# Swapping side chains on a nanobody against a Burkholderia acetyltransferase

The target was a GNAT family N-acetyltransferase from Burkholderia, possibly a single domain of the full protein. Its site combined a largely hydrophobic helix face with neighbouring loops and strands.

Target sequence: MLGEIIRRMSLLRRHHGAAVSYSEPFGGDAVFVITAFGGMYGGELGRISFQPFKPTDSCFVTDLIVSPEYRRQGIAINLLKRALLHSGCTMLVPVDIVEDAIRFWSHLAIKGDLSVRLGLTQSEMWAIQYALRPVDRQENA

Starting nanobody (VHH): QVQLQESGGGLVQPGGSLRLSCAASGSAISDYNVGWYRQPPGKQREWVATIVPDGRTAYADSVKGRFAISRDNAKNTVYLQMNDLKPEDTAVYYCNAWGNNVDSWGQGTQVTVSS

The two are predicted to dock like this:
Amino acid sequence: MLGEIIRRMSLLRRHHGAAVSYSEPFGGDAVFVITAFGGMYGGELGRISFQPFKPTDSCFVTDLIVSPEYRRQGIAINLLKRALLHSGCTMLVPVDIVEDAIRFWSHLAIKGDLSVRLGLTQSEMWAIQYALRPVDRQENA
Amino acid sequence: QVQLQESGGGLVQPGGSLRLSCAASGSAISDYNVGWYRQPPGKQREWVATIVPDGRTAYADSVKGRFAISRDNAKNTVYLQMNDLKPEDTAVYYCNAWGNNVDSWGQGTQVTVSS
């Protein structure tokens, strides 16, 4: 299913040449993916996996990958902005930042153009999601 | 536009208690998510506890049952009550307020748990 959706998005963009295009967010319960495509063949340039969590205004970023040849071309920033837009949250919260990504995320946090909260592990994300799950307000109104 | 100032850190023996304060100015602290984080010597910053505007709380497993986060709206202050302190709780403790396009940190307060 995901592969077919990505393939269809690639086909829609290929007639324009080398322009970078982005998939519609795809996912089910709490996990969403956006993929960036580009080049003459419509290959994948990068992707973001994220989990919106409205109770803490947090867009948890569980994966952010950009092909080495296409880094520093704004693809990662565009993926982050699109994830924020879909999530309706204002805070980016990367989870389990790998060593190769520390400089990227640290620079982003310092620059301040996007709101970023660092230092969260996956187990901590799960603890937050579990303890602060949305409560049915209709029963409490 | 919320400013935060931590206080209450210090040197304490194992098994002891401390209460950290995160005093806010510029905005009502109850409008924000507020978290405590800590950075042990030579380690990465780690999450400790969070309180959200509706008053619900969440805790890291390592502190659950020993630490309690609370909020006093009249004093515009969030607290971290730390009981049964252990040497592994030694760290700089930071308060963070976020939400509604805000992400504000305090300067940190040192907690040292040593014999």

Numbering runs sequentially along each chain, not by an antibody scheme. At the start, the binder's framework residue Trp47 lay against the target's Leu120, Glu124 and Ile128, while its Tyr37 hydrogen-bonded to target Arg117.

Each mutant was compared with its parent, the best design up to that point. All structures and binding changes here are computational predictions, not laboratory observations.

## Ala58Val, Trp98Gln and Val102Trp

In CDR2, Ala58 rested on target Leu132. In CDR3, Val102 had no steady partner, while Trp98 lay against the target's Met91 and Arg117 and hydrogen-bonded to its Thr56 backbone. The mutant ranked far lower and could not be placed reliably. Losing the broad tryptophan ring may have hurt, though any of the swaps could be responsible.

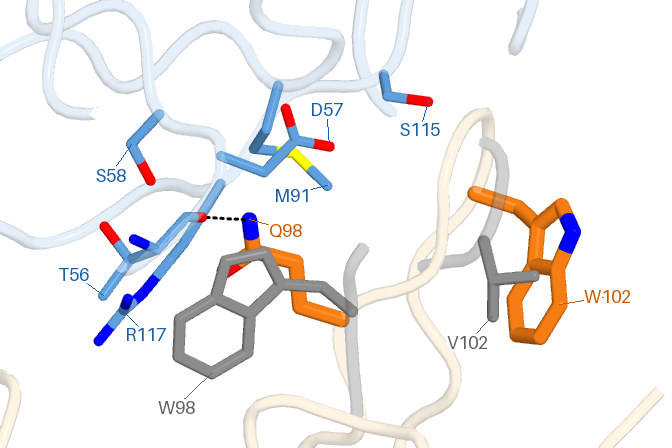
Trp98Gln and Val102Trp near target Thr56, Met91 and Arg117, with old side chains gray, new ones orange and target residues blue. Throughout, dashed lines are the polar contacts of just the one model drawn; the text counts only contacts that most of the models share.

## Ala58Tyr, Tyr59Trp and Asn96Trp

Large aromatics replaced Ala58, on target Leu132, and Tyr59 and Asn96, which grazed target Ala127 and Arg117 respectively. Together they were predicted to weaken binding sharply. No dependable complex emerged, perhaps because the rings needed more room than was available.

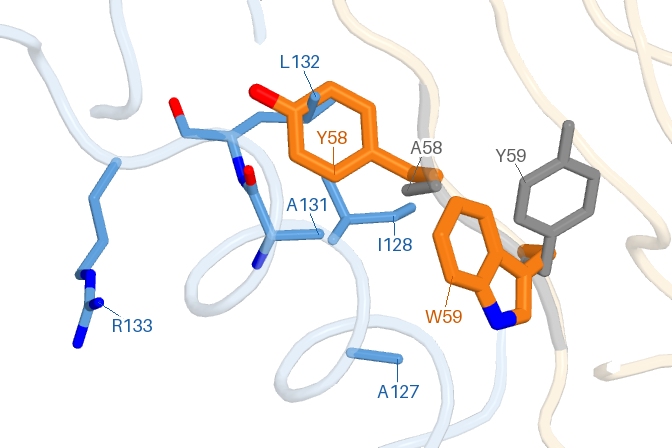
Ala58Tyr and Tyr59Trp laid onto the parent's pose, near target Ala127, Ile128 and Leu132.

## Ala58Val

This time only the alanine on target Leu132 changed. The mutant ranked far lower, with its position on the target uncertain. Valine adds just two methyl groups, which suggests a very tight fit against the helix.

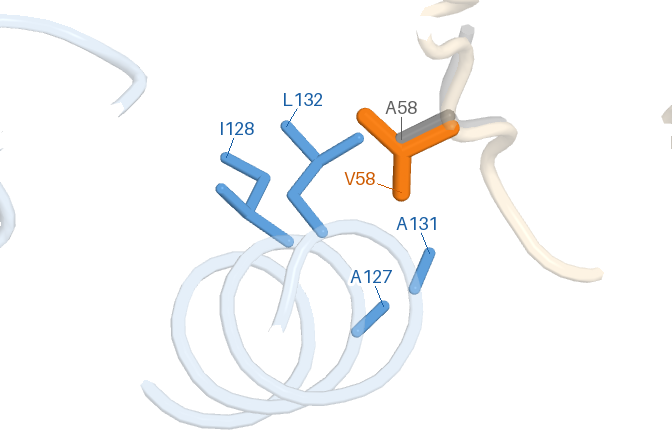
Ala58Val beside target Ile128, Ala131 and Leu132.

## Ala58Ile

Isoleucine took the same spot against target Leu132. Predicted binding again weakened greatly, without a settled pose. As with valine, a hydrophobic neighbour apparently could not make up for a lack of space.

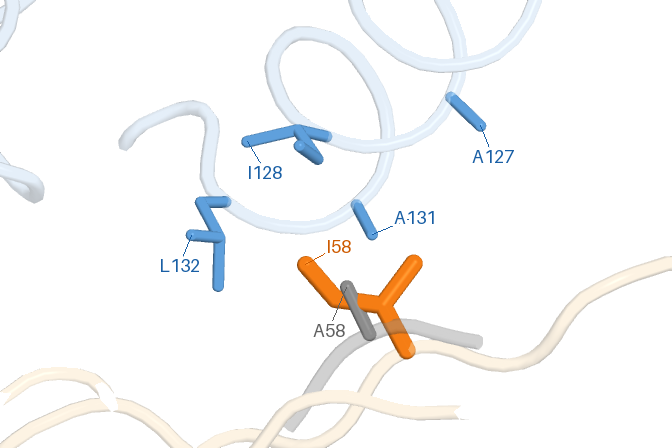
Ala58Ile beside target Ile128, Ala131 and Leu132.

## Arg56Pro, Val102Thr and Asp103Asn

Arg56 in CDR2 lay along target Leu132 and hydrogen-bonded to the target's Arg133 backbone. In CDR3, Asp103 touched target Met91 and Val102 made no lasting contact. The combination ranked far below the parent and lacked a credible pose. Proline cannot donate hydrogen bonds and constrains the backbone, making it a plausible but untested cause.

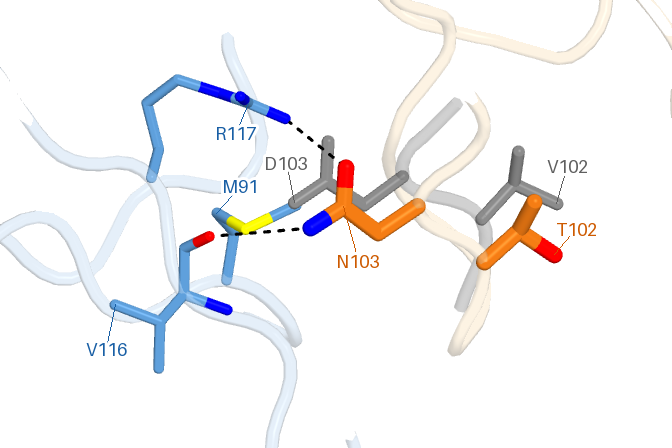
Asp103Asn and Val102Thr near target Met91, Val116 and Arg117.

## Arg56Trp, Asn100Arg and Asp103Pro

These swaps replaced Arg56, on target Leu132 and Arg133; Asp103, on target Met91; and Asn100, which brushed target Asp57. Binding was predicted to be much weaker. With no trustworthy complex to inspect, the lost arginine and a stiffened CDR3 were both possible explanations.

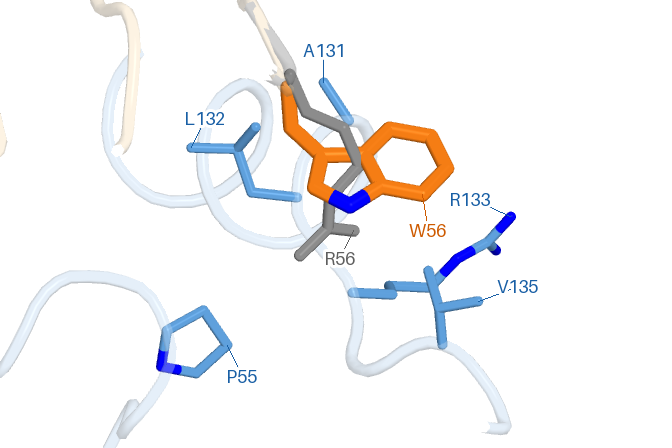
Arg56Trp laid onto the parent's pose, near target Leu132, Arg133 and Val135.

## Asn33His, Thr50Asp and Asn100Gly

Asn33 in CDR1 touched target Thr56 and hydrogen-bonded to its backbone. Thr50 in CDR2 had no steady partner, and Asn100 skimmed target Asp57. This mutant ranked higher and became the parent.

His33 stayed against target Thr56 but bonded to the backbone of neighbouring Pro55, and the binder's Tyr37 gained contact with target Leu120. Asp50 only grazed target Ile128, as Gly100 did target Asp57. Histidine offers both a flat ring and hydrogen bonding, which may suit this loop, but no swap could be credited individually.

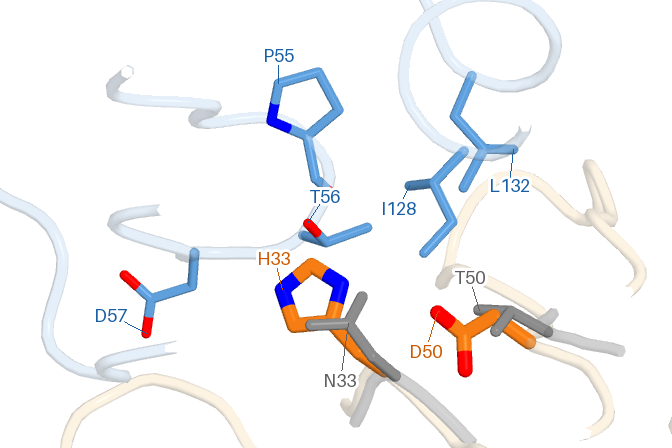
Asn33His and Thr50Asp near target Pro55, Thr56 and Ile128.

## Arg56Lys, Thr57His and Asp103Glu

Arg56 now bonded to the backbones of both target Leu132 and Arg133. Thr57 lightly touched target Ala131 and Leu132, and Asp103 still met target Met91. The swaps were predicted to weaken binding severely, leaving the complex unresolved. Lysine keeps the charge but lacks arginine's spread of hydrogen-bond donors, so charge alone may not have been enough.

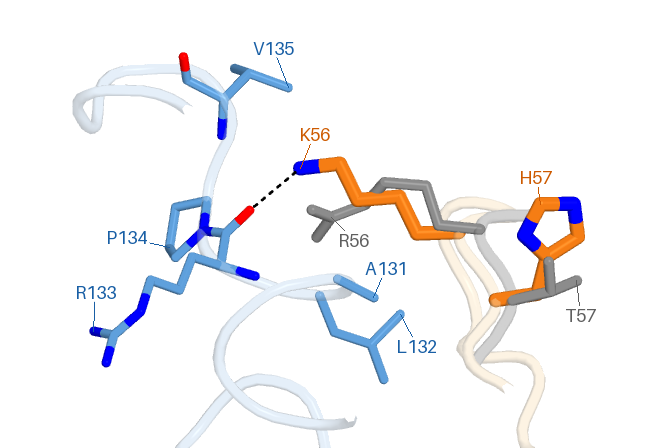
Arg56Lys and Thr57His near target Ala131, Leu132 and Arg133.

## Asn96Arg

Asn96, at the base of CDR3, only just reached target Arg117. Arginine there was predicted to strengthen binding and was carried forward.

Arg96 lay against target Met91 and hydrogen-bonded to the target's Val116 backbone, probably thanks to its longer reach. Asp103 left Met91 and sat against target Ser115, while Tyr37 lost target Leu120. In this new parent, Asp50 formed a salt bridge with target Arg117.

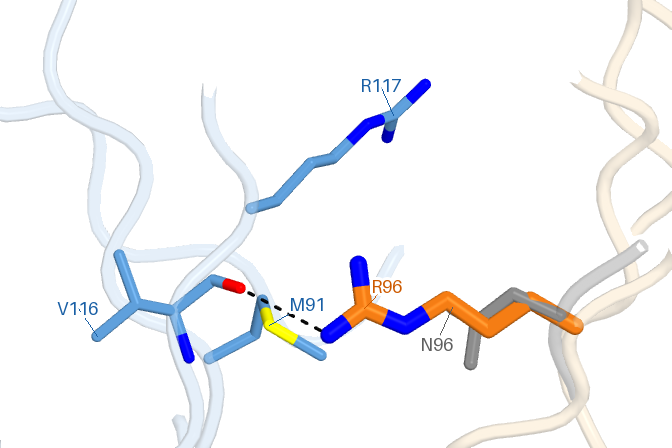
Asn96Arg near target Met91, Val116 and Arg117.

## Asp50Lys

This swap reversed the charge of the residue paired with target Arg117. The mutant ranked far lower and had no convincing placement. Most likely, an attraction had become a repulsion between two positive side chains.

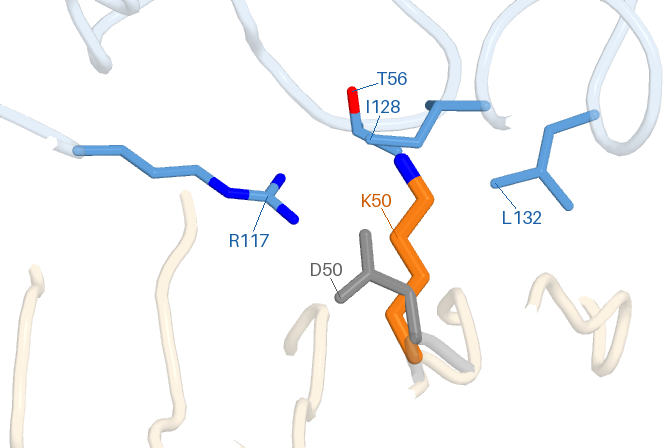
Asp50Lys laid onto the parent's pose, near target Arg117 and Ile128.

## Asp103Asn

Asp103, against target Ser115, became its neutral amide counterpart. The mutant ranked lower. Asn103 kept that contact, but the binder's Arg96 came away from target Met91. One possibility is that the negative charge had helped position Arg96.

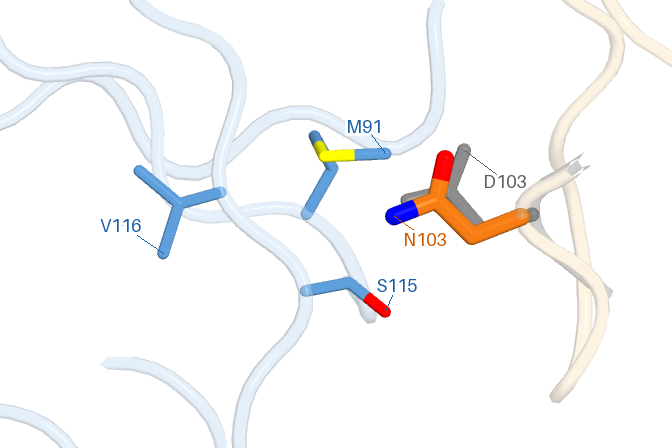
Asp103Asn near target Met91, Ser115 and Val116.

## Val52Thr, Pro53Lys and Asp103Asn

In CDR2, Val52 pressed on target Leu132 and Pro53 had no regular partner, while Asp103 touched target Ser115. Predicted binding fell steeply, and the pose became uncertain. The drop exceeded that of Asp103Asn alone, pointing toward the CDR2 swaps. Threonine would put a hydroxyl beside a greasy leucine.

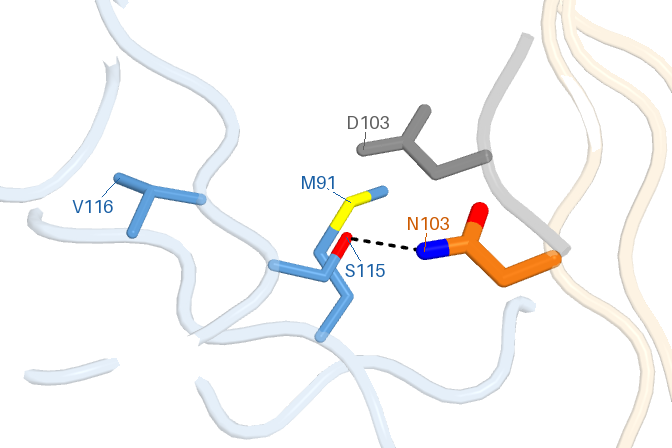
Asp103Asn in this triple mutant, near target Met91, Ser115 and Val116.

## Asp50Thr, Val52Thr and Asp103Asn

The outgoing residues contacted target Arg117, Leu132 and Ser115, respectively. This mutant ranked far lower, with no reliable fit to the site. Giving up a salt bridge while making a hydrophobic contact more polar may have compounded the cost.

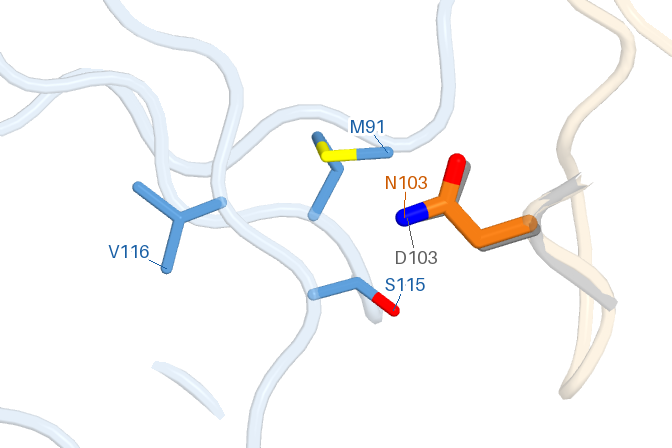
Asp103Asn laid onto the parent's pose, near target Met91, Ser115 and Val116.

## Arg56Gln

Glutamine replaced the arginine that lay along target Leu132 and bonded to the backbone there and at target Arg133. This lone swap was predicted to weaken binding greatly, leaving the pose in doubt. Shorter and uncharged, glutamine probably could not hold that stretch of backbone as arginine did.

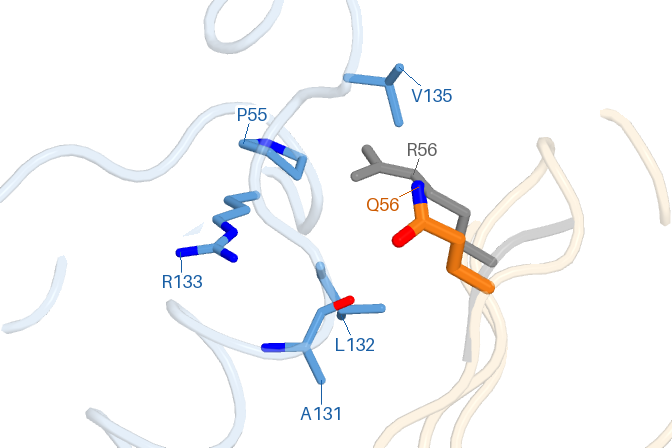
Arg56Gln near target Leu132, Arg133 and Val135.

## Asp50Thr, Asn101Ser and Asp103Asn

The aspartates facing target Arg117 and Ser115 changed again, now with Asn101, a CDR3 residue without a steady contact. A large loss of binding was predicted, and no clear arrangement emerged. The missing salt bridge probably contributed, though the serine's role was unknown.

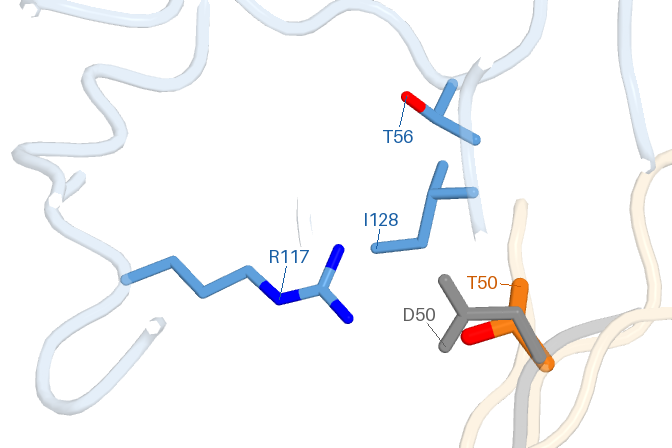
Asp50Thr laid onto the parent's pose, near target Thr56, Arg117 and Ile128.

## Asp50Thr, Arg96Asn and Asp103Asn

Here the same two aspartates changed along with Arg96, which had contacted target Met91 and Val116. The mutant ranked lower.

Asn103 took over both the Met91 contact and the hydrogen bond to the target's Val116 backbone, while Asn96 only brushed target Arg117. Thr50 grazed target Leu132 and offered no replacement for the salt bridge, a likely source of the loss.

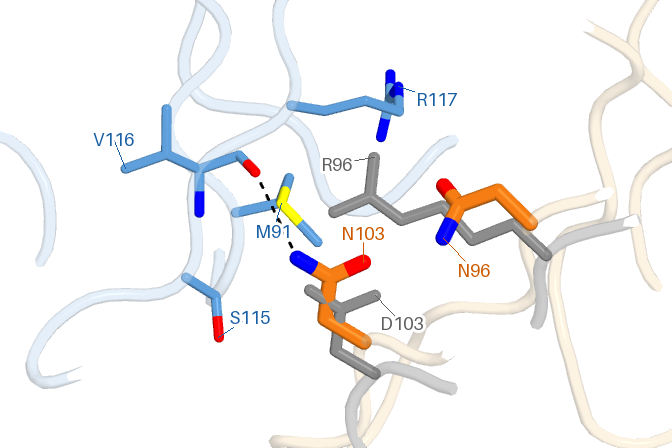
Asp103Asn and Arg96Asn near target Met91, Val116 and Arg117.

## Pro53Lys, Arg96Asn and Asp103Asn

Pro53 had no lasting target contact, Arg96 met target Met91 and Val116, and Asp103 rested on target Ser115. The combination was predicted to strengthen binding and became the parent.

Asn103 lay against target Met91 and Ser115 and bonded to the target's Val116 backbone, while Asn96 hydrogen-bonded to target Arg117. Tyr37 regained target Leu120 and Val52 reached target Thr56, although His33 lost its contacts with target Pro55 and Asp57. Asn103 seemed to work once Arg96 no longer competed for the same spot, with Asp50 still in place. Lys53 found no steady partner, so the contacts did not reveal its role.

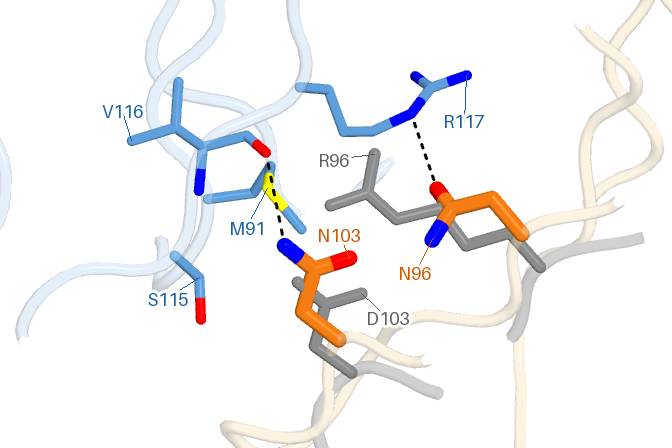
Asp103Asn and Arg96Asn beside target Met91, Ser115, Val116 and Arg117.

## His33Phe, Arg56Leu and Asn101Thr

His33 sat on target Thr56, Arg56 held target Leu132 and Arg133, and Asn101 now touched target Thr90. The mutant ranked far lower.

Phe33 spread across target Pro55, Thr56 and Asp57, but Leu56 only skimmed target Ala131 and Leu132. Thr101 had no regular partner, and Val52 lost target Thr56. Leucine's side chain cannot hydrogen-bond, so losing arginine's hold on the backbone was the likeliest cost.

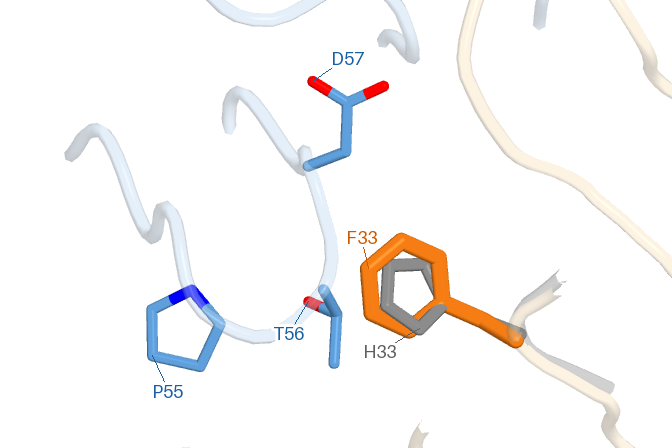
His33Phe near target Pro55, Thr56 and Asp57.

## The resulting design

The best design overall was the Pro53Lys, Arg96Asn and Asp103Asn mutant, which ranked far above the start and had a confidently predicted interface. Relative to the start, it carried Asn33His, Thr50Asp, Pro53Lys, Asn100Gly and Asp103Asn.

Final nanobody: QVQLQESGGGLVQPGGSLRLSCAASGSAISDYHVGWYRQPPGKQREWVADIVKDGRTAYADSVKGRFAISRDNAKNTVYLQMNDLKPEDTAVYYCNAWGGNVNSWGQGTQVTVSS

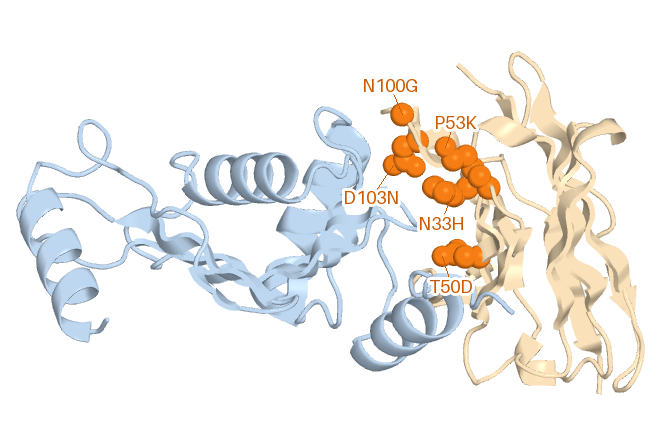
The whole final complex, with the target pale blue, the binder pale orange and side chains that differ from the start as orange spheres.

## What this target wants from a binder

Along the target's helix, the predictions favored a binder with aromatic Trp47, nonpolar Val52 and tiny Ala58, with Arg56 bonding to the backbone at the helix end. Around target Arg117, they favored negatively charged Asp50 and hydrogen bonds from Tyr37 and Asn96. The broad ring of Trp98 spanned target Met91 and Arg117, and His33 covered target Thr56. The target's Val116 backbone appeared to suit a single donor: Arg96 or, in the best design, Asn103.

The predictions disfavored extra bulk at binder position 58, replacing Arg56, and removing or reversing the charge of Asp50. Pairing Asn103 with Arg96 also ranked lower, as did threonine at 52, although that swap was never tried alone.